# Nanobody substitutions against an Alteromonadaceae regulator of ribonuclease activity B domain-containing protein

Target, the regulator of ribonuclease activity B domain-containing protein: MLGIDTFPEDDQTSQILAEMAESGIDLSQEMKIDFIGAFEFKETAEEAIKIVESLVISGRQFETVKLAKPEFGGGVELIASLTLVPTQEVITEIDDAFTTCIENLRGYSDGWGVELEM

Starting nanobody (both chains are numbered sequentially, without antibody numbering): QVQLQESGGGLVQAGGSLRLSCAASEHTASLYAMGWFRQAPGKEREFVAAIKLRRGDTYYADSVKGRFTISRDNAKRTQYLQMSSLKPEDTAVYYCAAERIGLRSGGLYPWDYWGQGTQVTVSS

Computed backbone of the complex, before any changes:
């Protein structure tokens, strides 16, 4: 049953979602998803906030955009978050648009993740 | 469930080099980062180096910058720490660690998986 694959074999997003489900995360529920950008300079990251806040992807907008200090290394993280049911199609669409936007602003897209409470 | 196994530790003279390896037991698609920490006797575990898996960006503690290089063999699920110009202060147990995508606590990426450690001893 789990061998039924509606996505390409090298689809990293589908594999990440499957591993999350194996870890006990219920992917049928809405959850807060963070998309992470990395910037070398705080000023560049600050300029990016309003642009990322205004980004619309198939009728969705990020609910919060904030800056944070990276866990390791220097620079600044930009964290753009929204609540959705995380399907491969939706995640890929948002990740692609976010990545394009961030790279145009001299940042790097650093991936995405589910925000869970401890 | 990812399991991590370090190798390559040992005894080396000051000024020498060692290469540590960390192999993952299974596919690492769900990992955000892999890295190295070290712990000397009586001291807290400290960050050494990390590599973010999406873009391959690398990060180093100031105490090792310019002497240590982290790298990854994408095909082999293995990361490496090349250590050069070793000093007695580098003596520690070195731990491989990995951080998952998808589980965050208050904006932090907790390191979820740890190896058992490998001893590096740098003699003067």
């Amino acid at each position: 049953m789990l061998g039924i694959d509606t996505f390409p074999e090298d689809d990293q997003t589908s594999q990440i979602l499957a591993e999350m489900a194996e870890s006990g995360i219920d992917l049928s529920q809405e959850m807060k998803i963070d998309f992470i950008g990395a910037f070398e300079f705080k000023e560049t990251a600050e300029e990016a906030i309003k642009i990322v806040e205004s980004l619309v992807i198939s009728g969705r907008q990020f609910e919060t955009v904030k800056l944070a200090k990276p866990e390791f290394g220097g620079g600044v993280e930009l964290i753009a978050s929204l609540t959705l049911v995380p399907t491969q199609e939706v995640i890929t669409e948002i990740d692609d648009a976010f990545t394009t936007c961030i790279e145009n602003l001299r940042g790097y897209s650093d991936g995405w993740g589910v925000e869970l409470e401890m | 469930q990812v399991q991590l196994q370090e190798s390559g530790g040992g005894l080396v003279q000051a000024g020498g080099s060692l290469r540590l390896s960390c192999a993952a037991s299974e596919h690492t698609a769900s990992l955000y980062a892999m890295g190295w920490f070290r712990q000397a006797p009586g001291k807290e575990r400290e960050f050494v180096a990390a590599i973010k898996l999406r873009r391959g960006d690398t990060y180093y503690a100031d105490s090792v910058k310019g002497r240590f290089t982290i790298s990854r063999d994408n095909a082999k699920r293995t990361q490496y720490l090349q250590m050069s110009s070793l000093k007695p202060e580098d003596t520690a147990v070195y731990y491989c660690a990995a951080e998952r995508i998808g589980l965050r606590s208050g904006g932090l990426y907790p390191w979820d998986y740890w190896g058992q450690g490998t001893q590096v001893t740098v003699s003067s």

All structures and outcomes here are computed rather than measured, with each substitution's effect inferred from the predicted interface.

## Trial 1: Position 59

The binder takes arginine in place of Tyr59, a CDR2 residue lying against the target's Phe72 and Gly73. The variant is predicted to underperform the starting design, which remains the current lead. It cannot be docked reliably, so its contacts are unknown, but a flexible, charged chain is probably a poor partner for Phe72's ring.

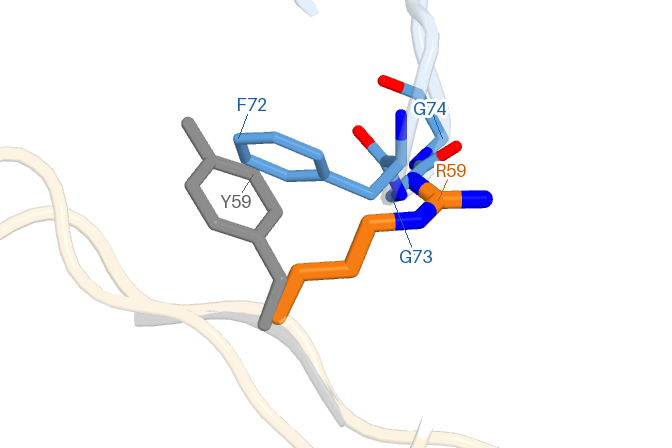
Arginine in place of Tyr59, overlaid on the earlier pose near target Phe72 and Gly73, with the old side chain gray, the new one orange and target residues blue. Each close-up shows one of several predicted models, with close polar atoms joined by dashes; the description keeps to bonds found in a majority of the models.

## Trial 2: Positions 32, 101 and 108

Glycine goes in place of CDR1's Tyr32, which hydrogen-bonds to target Asp110. In CDR3, serine goes in place of Ile101, which touches target Ile16, and of Leu108, which has no regular partner. Binding probably improves greatly, and this variant becomes the current lead.

Gly32 gives up the hydrogen bond, Ser101 still meets target Ile16, and Ser108 stays free. The binder's Arg104 gains a salt bridge to target Glu115, while its Asp57 no longer crowds the like-charged target Asp110. Smaller side chains may let the loops settle better, but no single substitution can be credited.

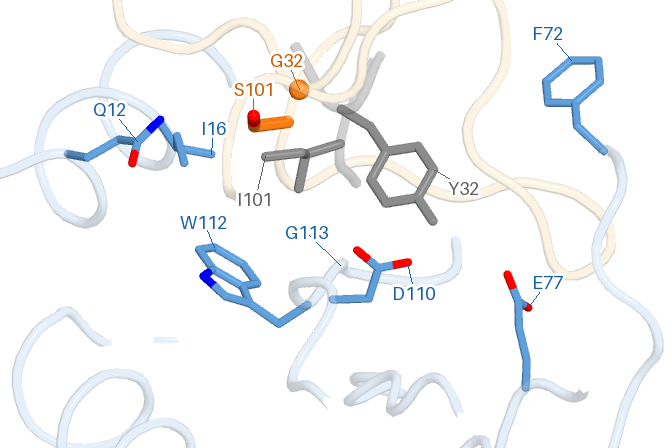
Serine in place of Ile101 and glycine in place of Tyr32, with target Ile16, Asp110 and Trp112.

## Trial 3: Position 102

CDR3 takes arginine in place of Gly102, whose backbone hydrogen-bonds to that of target Val114. Placed in the current lead, it shifts predicted binding sharply for the worse and is dropped. No trustworthy pose emerges. With the main chains so close, there is probably too little room for arginine.

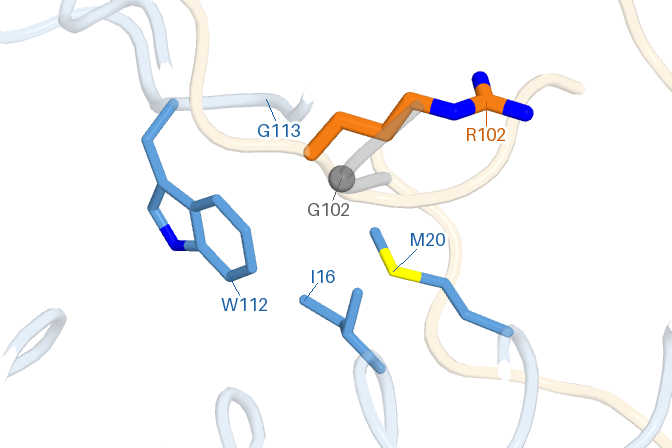
Arginine in place of Gly102, overlaid on the earlier pose near target Ile16, Met20 and Trp112.

## Trial 4: Position 106

Serine goes in place of Gly106, a CDR3 residue grazing target Glu115. Predicted affinity falls steeply, so glycine stays. The serine only brushes the target from Glu115 to Met118, and the binder's Arg104 loses its salt bridge to Glu115. The loop may need a backbone shape here that glycine adopts most easily.

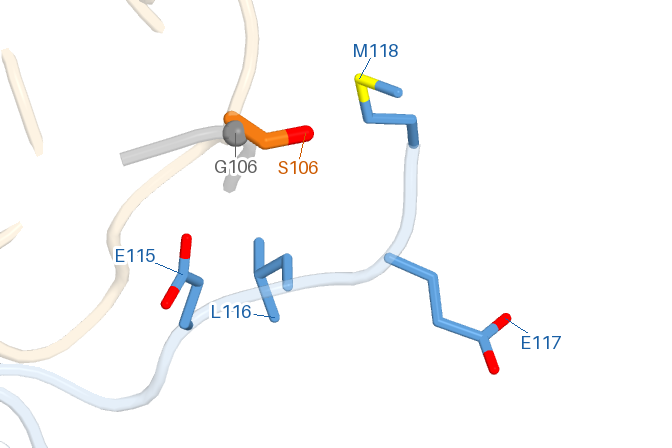
Serine in place of Gly106, beside target Glu115 through Met118.

## Trial 5: Position 108

CDR3 takes alanine in place of Ser108, which has no lasting hold on the target. This is expected to leave affinity intact, and the current lead is unchanged. Alanine finds no partner either, suggesting that the hydroxyl contributes little.

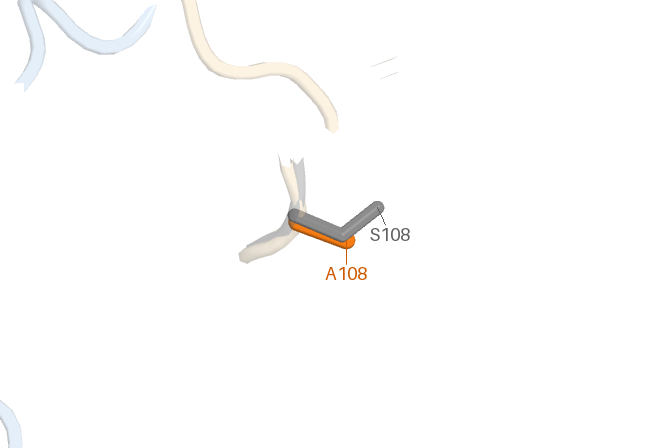
Alanine in place of Ser108, with no target residue close enough to draw.

## Trial 6: Positions 59, 100 and 102

The binder takes phenylalanine in place of Tyr59, which rests on target Phe72; lysine in place of Arg100, which hydrogen-bonds to target Ser23; and threonine in place of Gly102, backbone partner of target Val114. The variant is predicted to underperform the current lead badly and is set aside.

Phe59 keeps the ring contact, but Lys100 only skims target Ser23. Thr102 retains the backbone bond while pressing against target Ile16 and Trp112. Crowding at 102 would fit trial 3, though the substitutions cannot be separated.

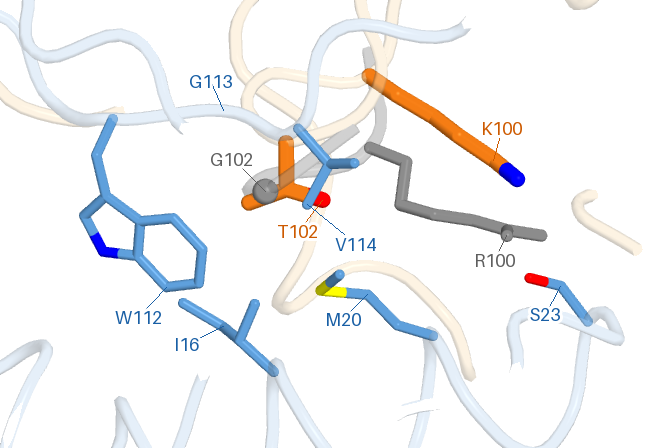
Threonine in place of Gly102 and lysine in place of Arg100, near target Ile16, Ser23, Trp112 and Val114.

## Trial 7: Position 104

CDR3 takes tyrosine in place of Arg104. The arginine forms salt bridges with target Asp34 and Glu115, lies along Ile36 and Gly113, and pairs its backbone with Val114 and Leu116. For this variant, binding probably deteriorates severely, so arginine stays.

Tyrosine keeps the backbone pairing and hydrogen-bonds to target Asp34, but the salt bridges are gone and the binder's Leu103, Gly107 and Tyr109 lose contacts. A neutral ring seems ill suited to this acidic patch.

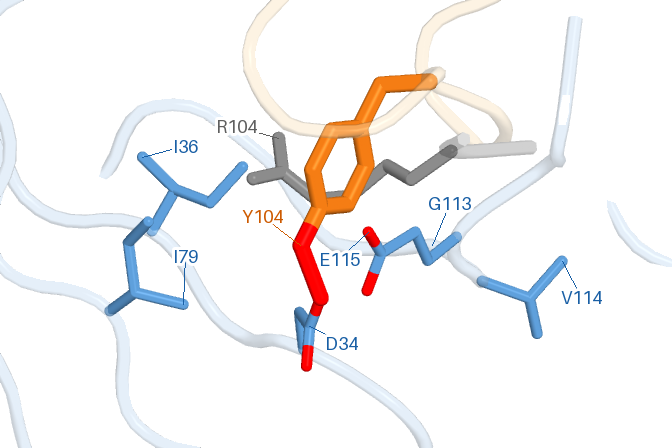
Tyrosine in place of Arg104, among target Asp34, Ile36, Val114 and Glu115.

## Trial 8: Position 109

Arginine goes in place of CDR3's Tyr109, which leans on target Trp112 and hydrogen-bonds to its backbone. The substitution shifts predicted binding unfavorably and is not kept. Arg109 finds no stable partner, and the binder's Arg104 and Gly107 lose their bonds to target Glu115. A new salt bridge from binder Lys52 to target Glu77 apparently cannot make up for the ring, which may brace the loop.

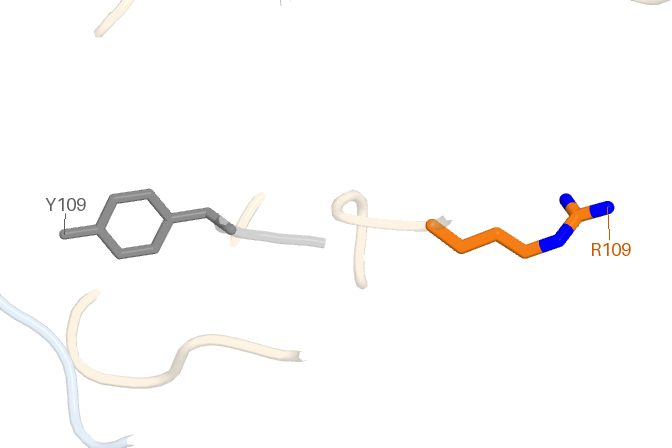
Arginine in place of Tyr109, with the old binder overlaid on the new pose and no target residue close enough to draw.

## Trial 9: Positions 54, 101 and 104

Glycine goes in place of CDR2's Arg54, which bonds to target Asp95 and Ser109, and of CDR3's Ser101, which touches target Ile16. Lysine goes in place of Arg104, the partner of target Asp34 and Glu115. Predicted affinity falls sharply, and the current lead stands. The pose is too uncertain to read. Lost arginine contacts or floppier loops could contribute, but the cause is unresolved.

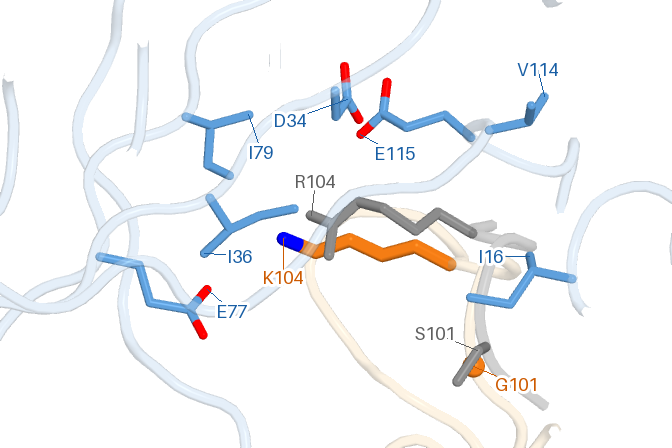
Lysine in place of Arg104 and glycine in place of Ser101, with target Ile16, Asp34 and Glu115.

## Trial 10: Position 29

CDR1 takes methionine in place of Ala29, whose backbone hydrogen-bonds to target Gln12. Affinity is expected to stay about the same, and alanine is retained. Methionine trades that bond for contact with target Glu19, apparently an even exchange.

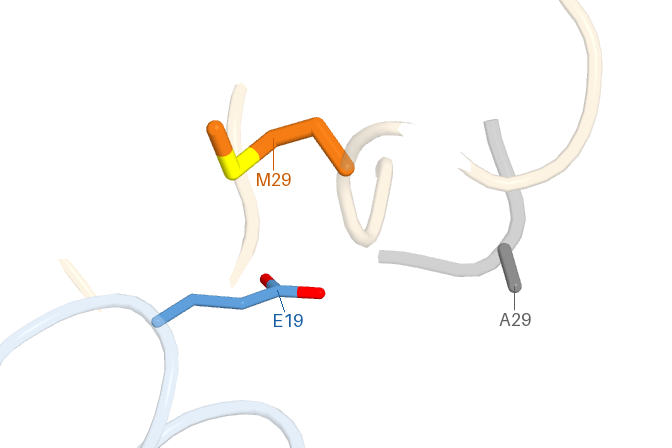
Methionine in place of Ala29 near target Glu19, with the old binder overlaid on the new pose.

## Trial 11: Position 104

The binder takes isoleucine in place of Arg104, which bridges target Asp34 and Glu115 and lies over Ile36. The variant is predicted to fall far short of the current lead and is discarded. Isoleucine keeps the backbone pairing and touches target Ile36 and Gly113, but engages neither acid, and the pose shifts. As with tyrosine, nonpolar contact seems unable to replace the charge.

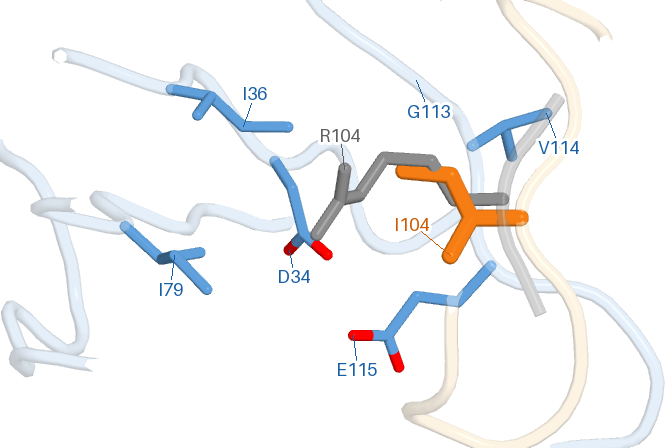
Isoleucine in place of Arg104, among target Asp34, Ile36, Gly113 and Glu115.

## Trial 12: Position 110

CDR3 takes isoleucine in place of Pro110, which makes no consistent contact with the target. Binding probably improves, making this variant the current lead. Isoleucine only grazes target Leu116, and binder Ala29 loses its bond to target Gln12, but binder Tyr109 gains a hydrogen bond to the backbone of target Asp110. Removing proline's backbone constraint may let the neighboring tyrosine seat better.

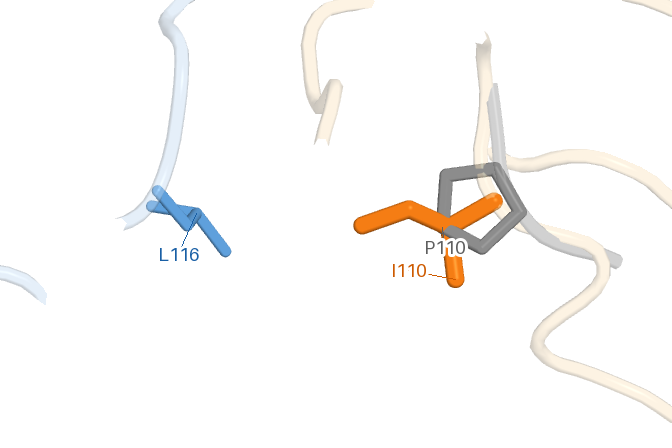
Isoleucine in place of Pro110, near target Leu116.

## Trial 13: Position 32

Histidine goes in place of Gly32, a CDR1 residue with no regular target partner. Placed in the current lead, it shifts predicted binding favorably and is carried forward. His32 rests against target Asp110, although binder Arg104 loses its salt bridge to target Glu115. A compact polar ring plausibly fills space beside the aspartate that glycine leaves empty.

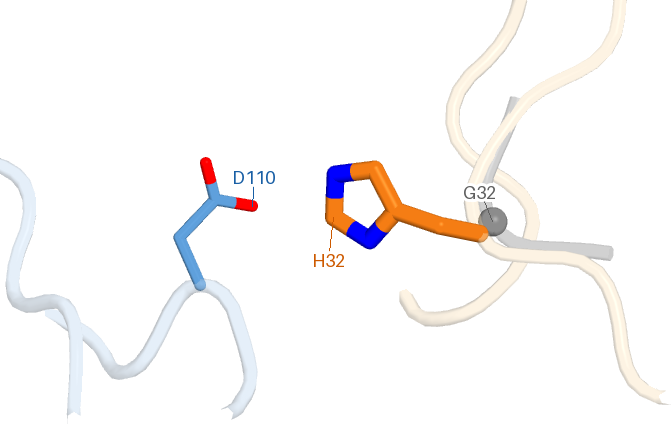
Histidine in place of Gly32, beside target Asp110.

## Trial 14: Position 29

CDR1 takes aspartate in place of Ala29, which now just brushes target Glu19. Predicted affinity stays roughly where it was, and so does the current lead. Aspartate only skims target Gln12 and Gln15. Like methionine, it suggests a tolerant position at the interface's edge.

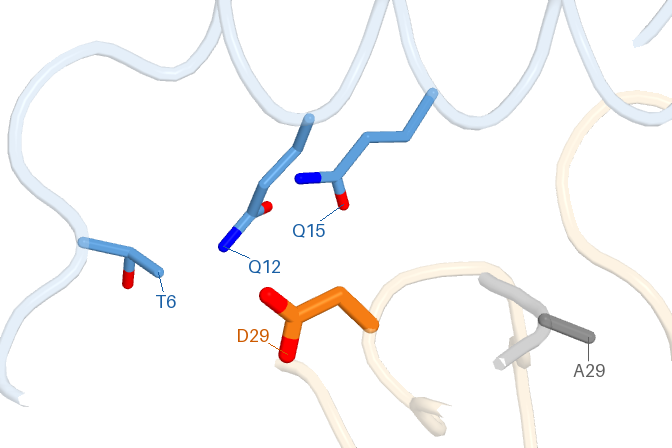
Aspartate in place of Ala29 near target Gln12 and Gln15, with the old binder overlaid on the new pose.

## Trial 15: Position 101

Isoleucine, the original residue, goes in place of CDR3's Ser101, which touches target Ile16. This is expected to leave affinity essentially intact, and serine stays. Isoleucine reaches target Trp112 as well as Ile16, without evident benefit. That hints that trial 2's gain came from its other substitutions, although the surrounding sequence has since changed.

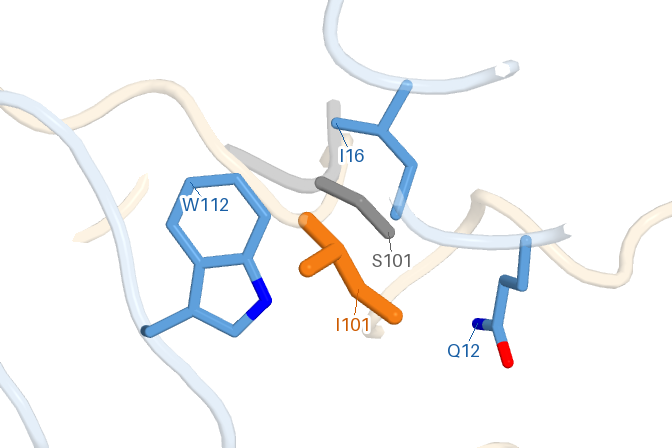
Isoleucine in place of Ser101, near target Ile16 and Trp112.

## Trial 16: Position 54

CDR2 takes tyrosine in place of Arg54, now only loosely touching target Asp95, Ser109 and Gly111. The variant is predicted to perform like the current lead and is not adopted. Tyrosine makes no persistent contact, so the arginine probably contributes little in this design.

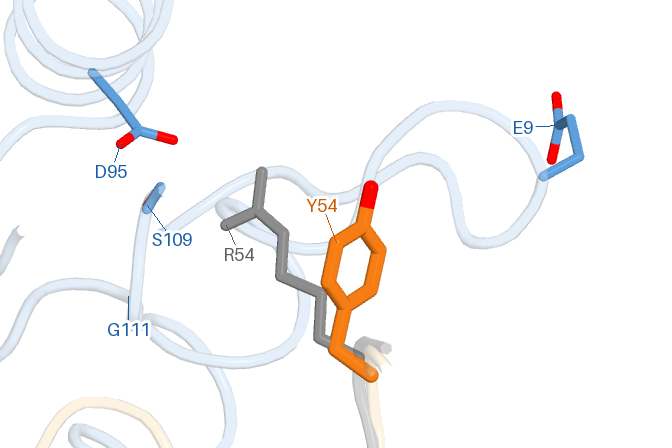
Tyrosine in place of Arg54, with target Asp95, Ser109 and Gly111.

## Trial 17: Position 104

The binder takes lysine in place of Arg104, which salt-bridges target Asp34 and lies along Ile36, Gly113 and Glu115. Binding probably deteriorates, and arginine is kept.

Lysine preserves the salt bridge and backbone pairing but loses target Ile36, while binder Tyr109 loses its bond to target Asp110. The penalty is milder than for tyrosine or isoleucine, albeit against a later lead. Charge thus seems to do part of the job, and arginine's longer reach and flat guanidinium group the rest.

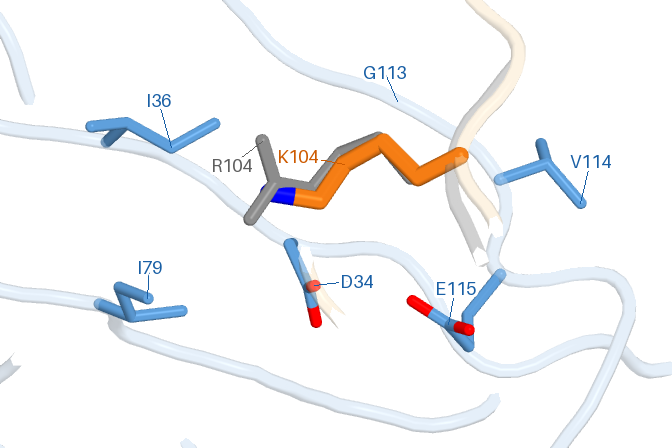
Lysine in place of Arg104, among target Asp34, Ile36 and Glu115.

## Trial 18: Position 108

CDR3 takes histidine in place of Ser108, which lightly brushes target Glu115. The substitution leaves predicted binding about where it was and is not kept. Histidine makes the same glancing contact, so, as with alanine, the side chain seems to matter little.

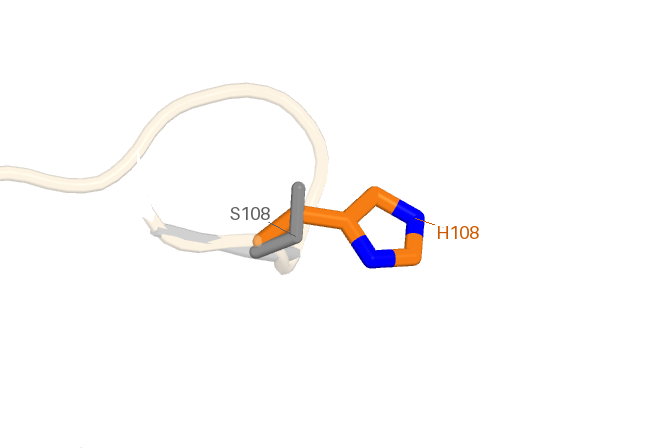
Histidine in place of Ser108, with no target residue close enough to draw.

## The final design and what the target wants

The best design comes from trial 13, with histidine in place of Tyr32, serine in place of Ile101 and Leu108, and isoleucine in place of Pro110. It is predicted to bind far better than the start, through a confidently modelled interface.

Final sequence: QVQLQESGGGLVQAGGSLRLSCAASEHTASLHAMGWFRQAPGKEREFVAAIKLRRGDTYYADSVKGRFTISRDNAKRTQYLQMSSLKPEDTAVYYCAAERSGLRSGGSYIWDYWGQGTQVTVSS

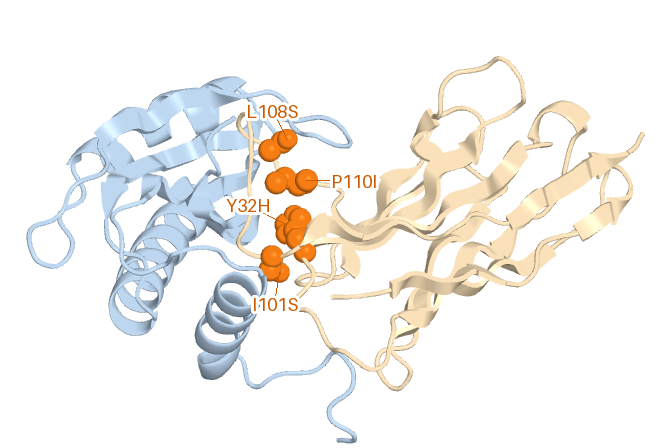
The final complex, with the target pale blue, the binder pale orange and side chains that differ from the start as orange spheres.

The predictions favor a CDR3 that pairs its backbone with the target's Val114 and Leu116. Binder position 104 wants arginine, spanning target Ile36 and reaching Asp34. Glycine is favored at binder positions 102 and 106, and tyrosine at 109, where it bonds to the backbone of target Asp110 and Trp112. Isoleucine is preferred to proline at binder position 110.

Nearby, the binder's Leu103 covers target Met20, Ile25 and Leu116, and its Ser30 and Arg100 hydrogen-bond to target Glu19, though none is tested alone. Target Phe72 sits among the binder's Phe47, Ala50, Lys52, Tyr59 and Trp111, where an aromatic ring at 59 appears preferable. Target Asp110 is met by the binder's Lys52 and by His32, which is favored over glycine.

Binder positions 29, 54, 101 and 108 tolerate the single substitutions tried. The predictions argue against replacing Arg104, adding side chains at 102 or 106, and putting arginine at 59 or 109: acidic as this target is, positive charge seems to help only where it meets a suitable partner.